A lysine on a strand of the target reaches between the heavy chain (HC) and light chain (LC) of this antibody Fv, pairing with glutamate on either side. The target is a 3'-5' exonuclease domain-containing protein from Fusarium, possibly just one domain of it.

Target sequence: MISSLTVLKDFIDSIPADATLYLDLEGKSLGRNGTLTIVTILVHPIKVTRLIDVQTLGSAAFTTPGTNGKTIKAILEDPQISKCL

Starting Fv: VH: QVQLQQSGAELVKPGASVKLSCKASGYSSTNYLYQWVKQRPGQGLEWIGEIGLILGLINYNQKFKGKATLTVDTSSSTAYMQLSSLTSEDSAVYYCANWDEGELYWGQGTTLTVSS VL: DVVMTQTPLSLPVSLGDQASISCRSSQSLQSSNGNSYLHWYLQKPGQSPKLLIYKVSNRYSGVPDRFSGSGSGTDFTLKISRVEAEDLGVYFCSQSYQLTETFGGGTKLEIK

Predicted complex (target, then binder):
Amino acid sequence: MISSLTVLKDFIDSIPADATLYLDLEGKSLGRNGTLTIVTILVHPIKVTRLIDVQTLGSAAFTTPGTNGKTIKAILEDPQISKCL
Amino acid sequence: QVQLQQSGAELVKPGASVKLSCKASGYSSTNYLYQWVKQRPGQGLEWIGEIGLILGLINYNQKFKGKATLTVDTSSSTAYMQLSSLTSEDSAVYYCANWDEGELYWGQGTTLTVSS
Amino acid sequence: DVVMTQTPLSLPVSLGDQASISCRSSQSLQSSNGNSYLHWYLQKPGQSPKLLIYKVSNRYSGVPDRFSGSGSGTDFTLKISRVEAEDLGVYFCSQSYQLTETFGGGTKLEIK
């Protein structure tokens, strides 16, 4: 479980630009006004699975940059990185 | 420190189905991906597919689509592979393997014999 | 699928010899992170495969330094500097860069 910004930054830096990401989004009161609590990401080809504790980190989970300035938000929005749900 | 314990040897008739199991034990904070590999006697290794314990994600080798069905039981940390419509070509040792922290751990193998 | 071609299929040696095994992939195995996802395994009779080398040149824990891996692009080599009796068995290369993983056909290292 990633519940700190330091561990989050290390994870962001590990994701290659040609990765495929397998995602699962978990939240409370799913539907119209639900909130995300956990984002689970499996990173291919490195074969690493990480659970991001969005309940603890809040929006910083998505907006905190790694060493290269990339954020989880930017990675999830990058069309060069394949995503599977 | 992950250990994978596979179910015991199976002797089955052609046309039947079998369900093989692979139970993970030991410490792992990231050990959520199971893979299955086939090895016929004296032959090479064939990757069957993979399934995520948490994600439920399944990737199959095209060769094994329709032959193998991968499932998981999250509460027991156990992966399953069902093989259907068995023929003599399915007689092999089947290994499960598990990725943990970028490392790959292997089970001991389960021998399947399909004989009339 | 990525085809993995190993040579030779059988490699007879005397103890103390150097052994060299080639693996060639039909596509590049290199990620944008600079790593190539090419691995080497040893399988002894009656045992499961055991990881020796991961990502071309990294020795797995407990693997002796007489084992070394090298290569780039599509051409990879495993070397054993001085073969010991415990090194006998079948060696496989594999790739985990593509979603469908594939193995080489194996190289049997055996005594002359």

That lysine is target K47, in a site formed by strands and neighbouring loops. Numbering runs sequentially along each chain rather than following an antibody scheme, and every binder residue is marked HC or LC. All structures and binding effects here are model predictions, so experiments might show something different.

## Design 1

Q: Does HC I54->R + LC N33->D reduce the binder's affinity for the target?

A: No, predicted affinity stays about level. HC I54 only grazes target T40, whereas the long, positive arginine forms a salt bridge with target E26. LC D33 rests against target P16 as asparagine does, and HC Y32 gains packing on target L51. The added contacts bring no clear benefit, so the starting design remains the running best.

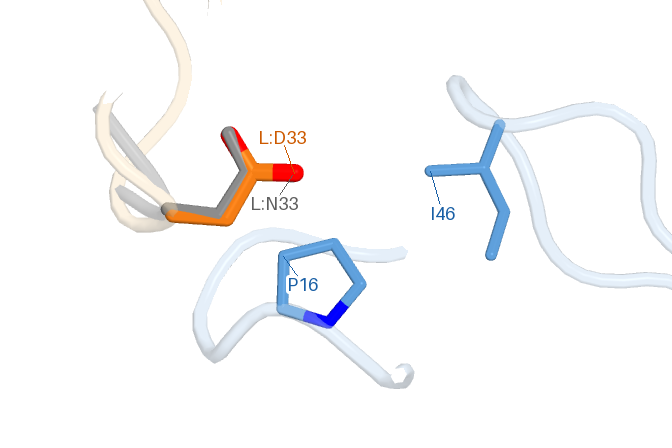
LC N33->D near target P16 and I46, with the old side chain gray, the new one orange and target residues blue. Throughout, dashed lines are the polar contacts of just the one model drawn; the text counts only contacts that most of the models share.

## Design 2

Q: If HC E50->S + LC Y37->N were made, would binding suffer?

A: Yes, predicted binding would suffer greatly, with no reliable pose. Serine lacks the charge that pairs HC E50 with target K47, and asparagine lacks the ring that LC Y37 lays against target P45 and I46. Either loss could be responsible. Neither substitution is kept.

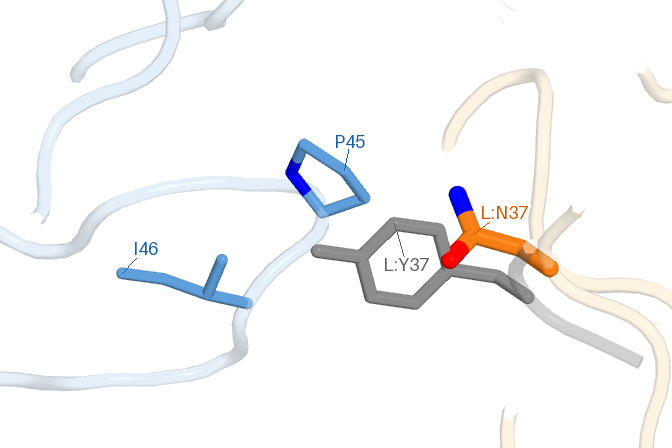
LC Y37->N beside target P45 and I46, with the variant laid onto the earlier design's pose.

## Design 3

Q: What's HC N59->M + LC Q98->N likely to do to binding?

A: Likely diminish it sharply, and the modelled placement becomes uncertain. HC N59 hydrogen-bonds to target Y22, a role that suits an amide far better than methionine. LC Q98 merely brushes target H44, but its shortening cannot be cleared of blame. The running best stands.

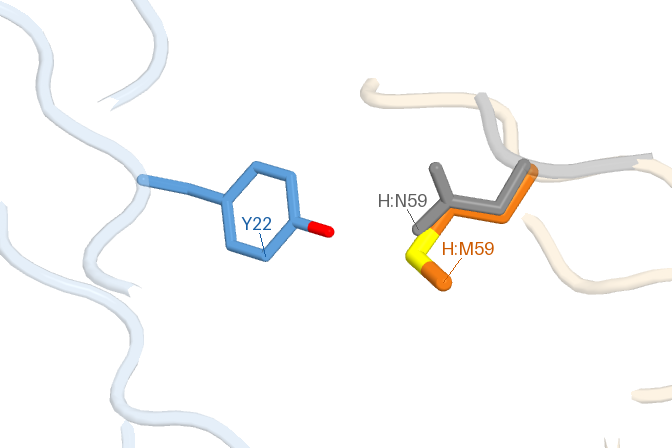
HC N59->M beside target Y22.

## Design 4

Q: Could you help me understand how LC S32->K affects recognition of the target?

A: Predicted recognition suffers, and no dependable pose emerges. LC S32 nestles against target D18, hydrogen-bonding to its side chain and to the backbone of target A17 and D18. Lysine might seem a natural partner for aspartate, but this close fit probably needs a small hydroxyl side chain. Serine stays.

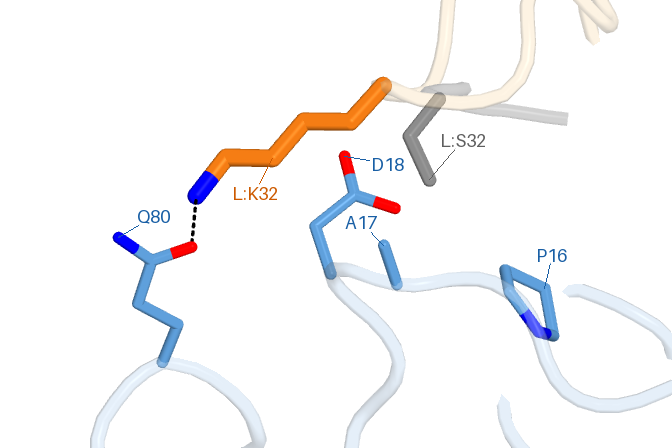
LC S32->K with target P16, A17, D18 and Q80.

## Design 5

Q: Does HC Y32->Q + LC Y37->R reduce affinity?

A: Yes, predicted affinity falls steeply, leaving no trustworthy pose. HC Y32 packs against target T49, and LC Y37 against target P45 and I46. Flexible polar side chains plausibly make poor replacements for these flat rings, though their separate effects are unknown. Both tyrosines remain.

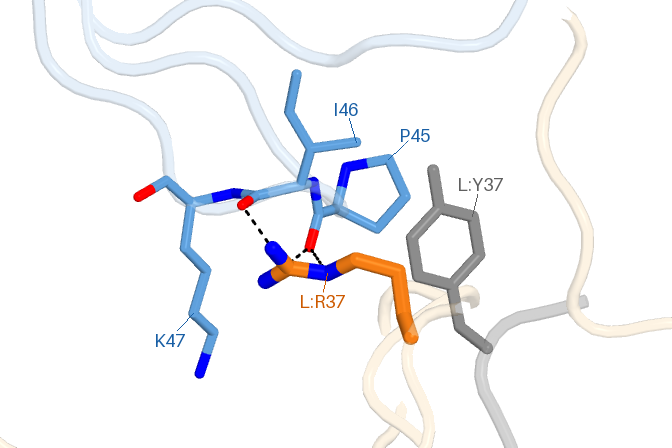
LC Y37->R with target P45, I46 and K47.

## Design 6

Q: If LC S32->Y + LC Y37->T + LC S96->L were made, would binding suffer?

A: Yes, computed binding would weaken greatly, with no settled pose. Tyrosine may crowd the snug spot beside target A17 and D18, while threonine offers target P45 and I46 less surface. Leucine also adds bulk where LC S96 skims target H44 and P45. None is carried forward.

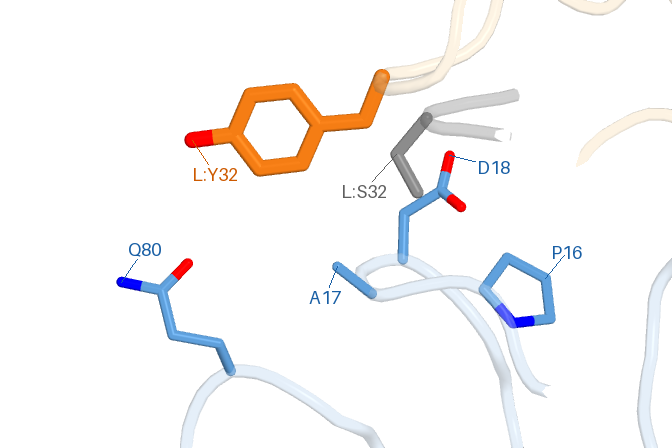
LC S32->Y, laid onto the earlier design's pose, with target P16, A17, D18 and Q80.

## Design 7

Q: What's HC L33->F + HC L55->I + LC N33->M likely to do to binding?

A: Likely diminish it severely, and the Fv cannot be placed with confidence. In the running best, HC L33 lightly touches target L42 and K47, HC L55 lies on target D24, T40 and L42, and LC N33 meets target P16. Added bulk or altered branching could upset the fit, but no single cause stands out. All are discarded.

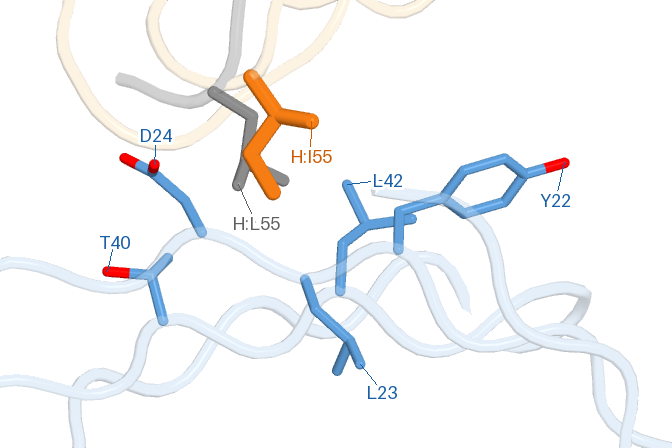
HC L55->I with target Y22, L23, D24, T40 and L42.

## Design 8

Q: How does LC Y37->W affect recognition of the target?

A: Recognition is predicted to suffer, and the pose becomes unreliable. Tryptophan is still aromatic, yet it apparently cannot stand in for tyrosine against target P45 and I46. This lone substitution suggests that the ring's size and shape, or its hydroxyl, matter. Tyrosine stays.

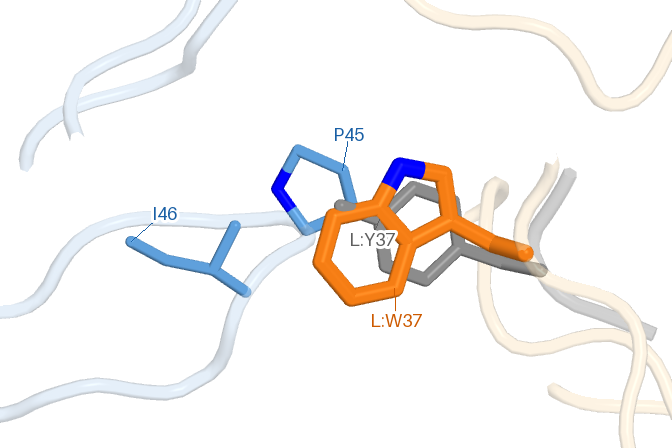
LC Y37->W beside target P45 and I46.

## Design 9

Q: Does HC L33->M + HC I54->F + LC Y97->T reduce affinity?

A: Yes, modelled affinity drops heavily, without a credible pose. LC Y97 hydrogen-bonds to target D18, packs on target P45 and bonds through its backbone to target H44. Threonine is probably too short to span them. The HC substitutions alter only glancing contacts, with target L42, K47 and T40, but may also contribute. The running best is unchanged.

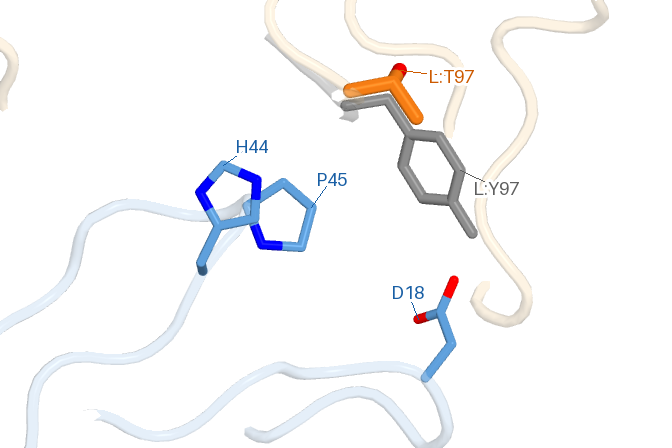
LC Y97->T with target D18, H44 and P45.

## Design 10

Q: If HC S29->I + HC L55->I + LC N33->D were made, would binding suffer?

A: No, predicted binding would hold roughly steady. Neither residue at HC 29 makes lasting target contact, and LC D33 still meets target P16. HC I55 keeps the packing on target T40 and L42 while exchanging target D24 for Y22. Isoleucine seems tolerable here, which shifts suspicion in design 7 toward its companions or the combination. Nothing is adopted.

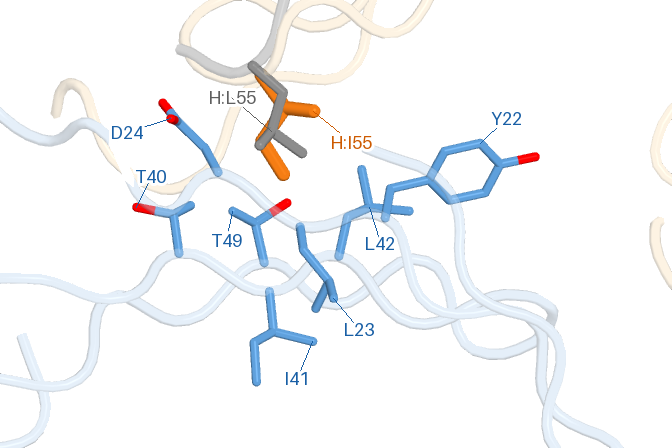
HC L55->I with target Y22, L23, D24, T40, I41, L42 and T49.

## Design 11

Q: What's HC I54->R + HC E101->D likely to do to binding?

A: Likely enhance it. Arginine again replaces a faint touch on target T40 with a salt bridge to target E26. The shorter HC D101 preserves the salt bridge to target R50, and HC L55 gains packing on target L23. Design 1 has the same arginine without a net gain, so it cannot take sole credit. This pair joins the running best.

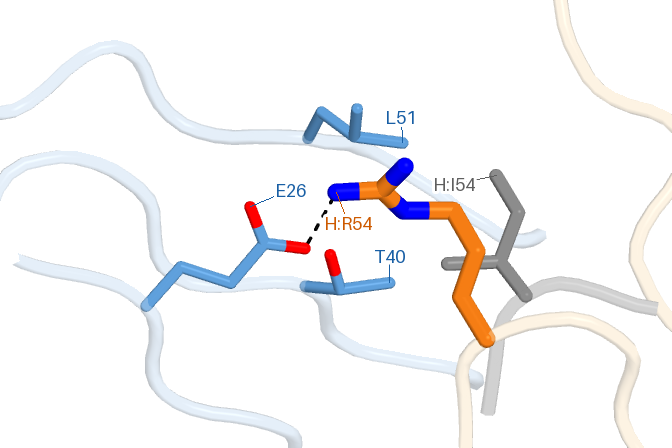
HC I54->R with target E26, T40 and L51.

## Design 12

Q: How does HC E50->S + HC L55->A + HC G102->T affect recognition?

A: Modelled recognition suffers. Serine gives up the salt bridge to target K47, and alanine loses leucine's broad packing on target Y22, L23, D24, T40 and L42. HC G102 grazes target I46, K47 and V48, whereas threonine makes no consistent contact. Lost charge and lost packing are both plausible causes. Design 11 remains the running best.

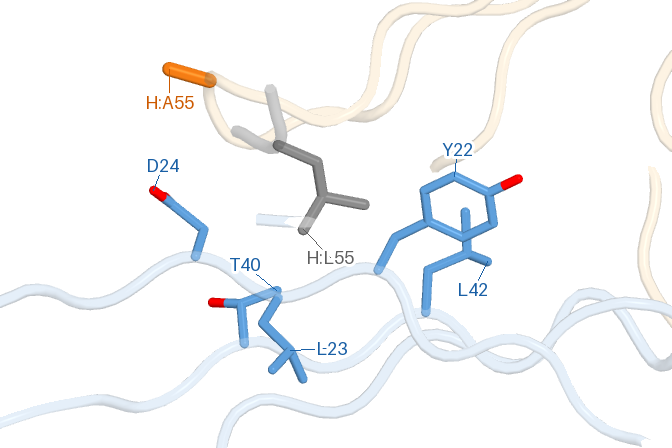
HC L55->A with target Y22, L23, D24, T40 and L42.

## Design 13

Q: Does LC Y97->K reduce affinity?

A: Yes, it lowers predicted affinity. Lysine turns the hydrogen bond with target D18 into a salt bridge and keeps the backbone bond to target H44. However, the packing on target P45 disappears, as does that of LC S32 on target D18. The new charge pair seemingly cannot compensate for a ring stacked against proline, and tyrosine is retained.

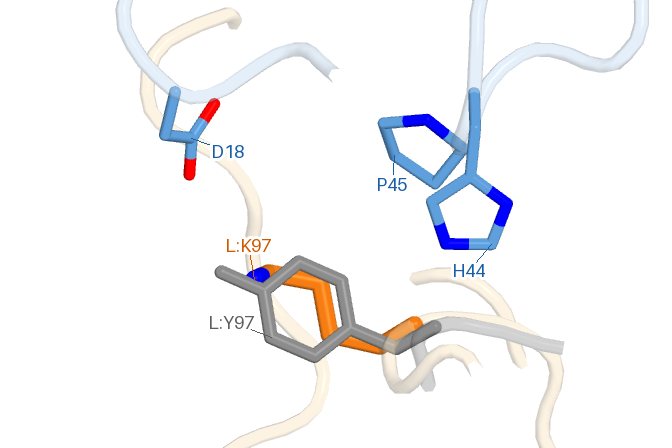
LC Y97->K with target D18, H44 and P45.

## Design 14

Q: If LC L99->I were made, would binding suffer?

A: No, predicted binding would actually improve. Both side chains pack on target H44, and LC S32 loses its packing on target D18, so the contacts do not explain the gain. Isoleucine branches closer to the backbone and might steady CDR-L3, but that is conjecture. This becomes the running best.

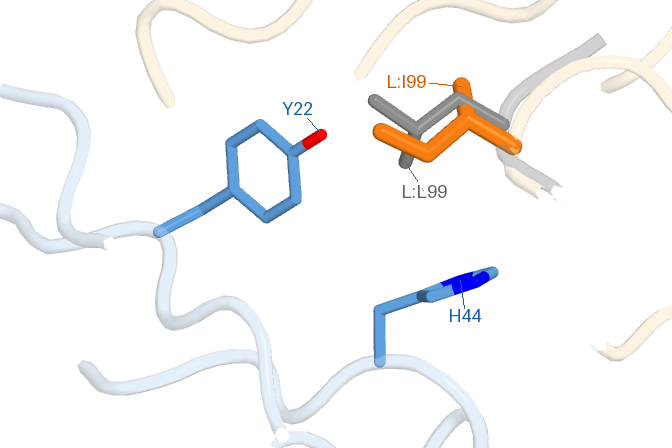
LC L99->I with target Y22 and H44.

## Design 15

Q: What's HC W99->F + LC E101->V likely to do to binding?

A: Likely diminish it greatly. The smaller ring still packs on target K47, but valine barely reaches that lysine and cannot replace glutamate's salt bridge. Elsewhere, HC Y32 leaves target T49 and L51, and HC N59 loses its bond to target Y22.

New contacts fail to compensate: HC L33 packs on target K47, HC R54 packs on target L51, and the HC N31 backbone bonds to target T49. The missing charge is a reasonable suspect, though it is not tested alone. Design 14 stands.

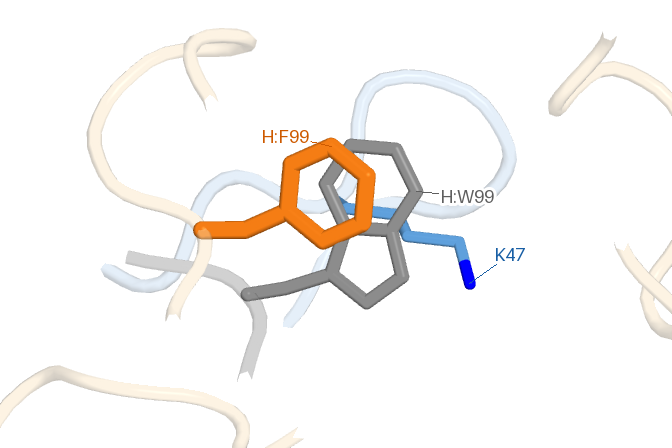
HC W99->F beside target K47.

## Design 16

Q: Could you explain how HC G52->H + HC L57->M + LC Q98->R affects recognition?

A: Predicted recognition improves. Where glycine makes no stable contact, histidine packs on target L42 and T49 and hydrogen-bonds to the latter. HC M57 keeps leucine's contact with target Y22 but not L42, and LC R98 only brushes target H44, like glutamine.

HC R54 gains packing on target T40 and L51, and LC S32 regains it on target D18, while HC G102 loses a backbone bond to target K47. Histidine filling empty space is an appealing explanation, but the substitutions are not separated. All are carried forward.

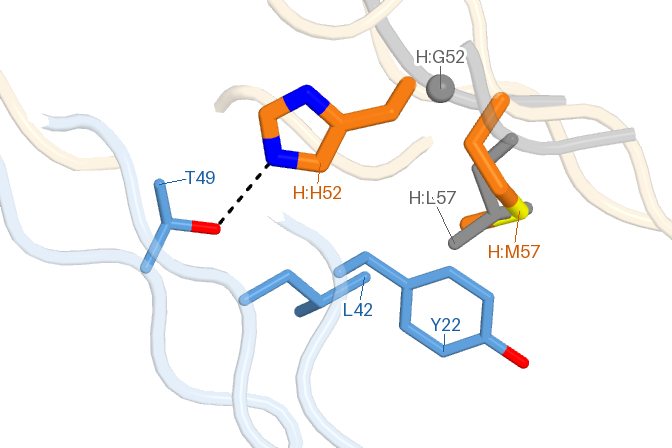
HC L57->M and HC G52->H with target Y22, L42 and T49.

## The resulting Fv

Design 16 is the best overall, carrying HC G52->H + HC I54->R + HC L57->M + HC E101->D + LC Q98->R + LC L99->I. Its predicted binding is far better than the starting design's, with moderate confidence in the interface.

Final Fv: VH: QVQLQQSGAELVKPGASVKLSCKASGYSSTNYLYQWVKQRPGQGLEWIGEIHLRLGMINYNQKFKGKATLTVDTSSSTAYMQLSSLTSEDSAVYYCANWDDGELYWGQGTTLTVSS VL: DVVMTQTPLSLPVSLGDQASISCRSSQSLQSSNGNSYLHWYLQKPGQSPKLLIYKVSNRYSGVPDRFSGSGSGTDFTLKISRVEAEDLGVYFCSQSYRITETFGGGTKLEIK

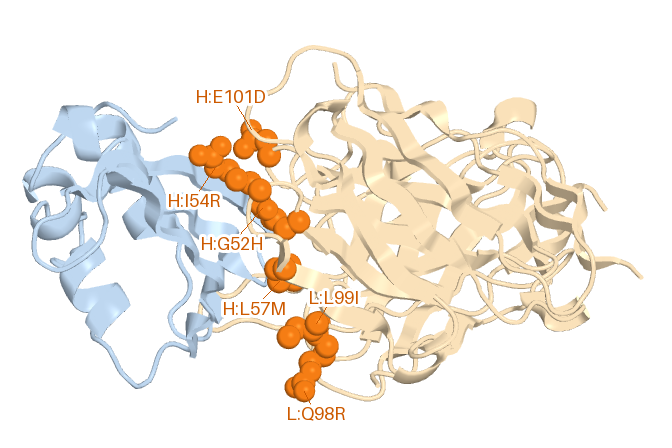
The final complex, with the target pale blue, the binder pale orange and side chains that differ from the start as orange spheres.

## What this target wants

The predictions favor complementary charges along the strands: glutamates at HC 50 and LC 101 for target K47, aspartate at HC 101 for target R50, and arginine at HC 54 for target E26. Around these, they favor rings at HC W99 against target K47, HC Y32 against target T49 and L51, and HC H52 against target L42 and T49. A sizeable aliphatic residue at HC 55 covers the patch near target T40, while HC M57 and the amide of HC N59 meet target Y22. Most of these preferences rest on combined substitutions.

Single substitutions give firmer evidence at the target's loops. The predictions favor small, hydrogen-bonding LC S32 at target A17 and D18, tyrosines at LC 37 and LC 97 around target P45, and isoleucine at LC 99 against target H44. They discourage removing the acids around target K47, trimming HC 55 to alanine, enlarging LC S32, or replacing either of those LC tyrosines, even when the replacement offers a larger ring or a new salt bridge.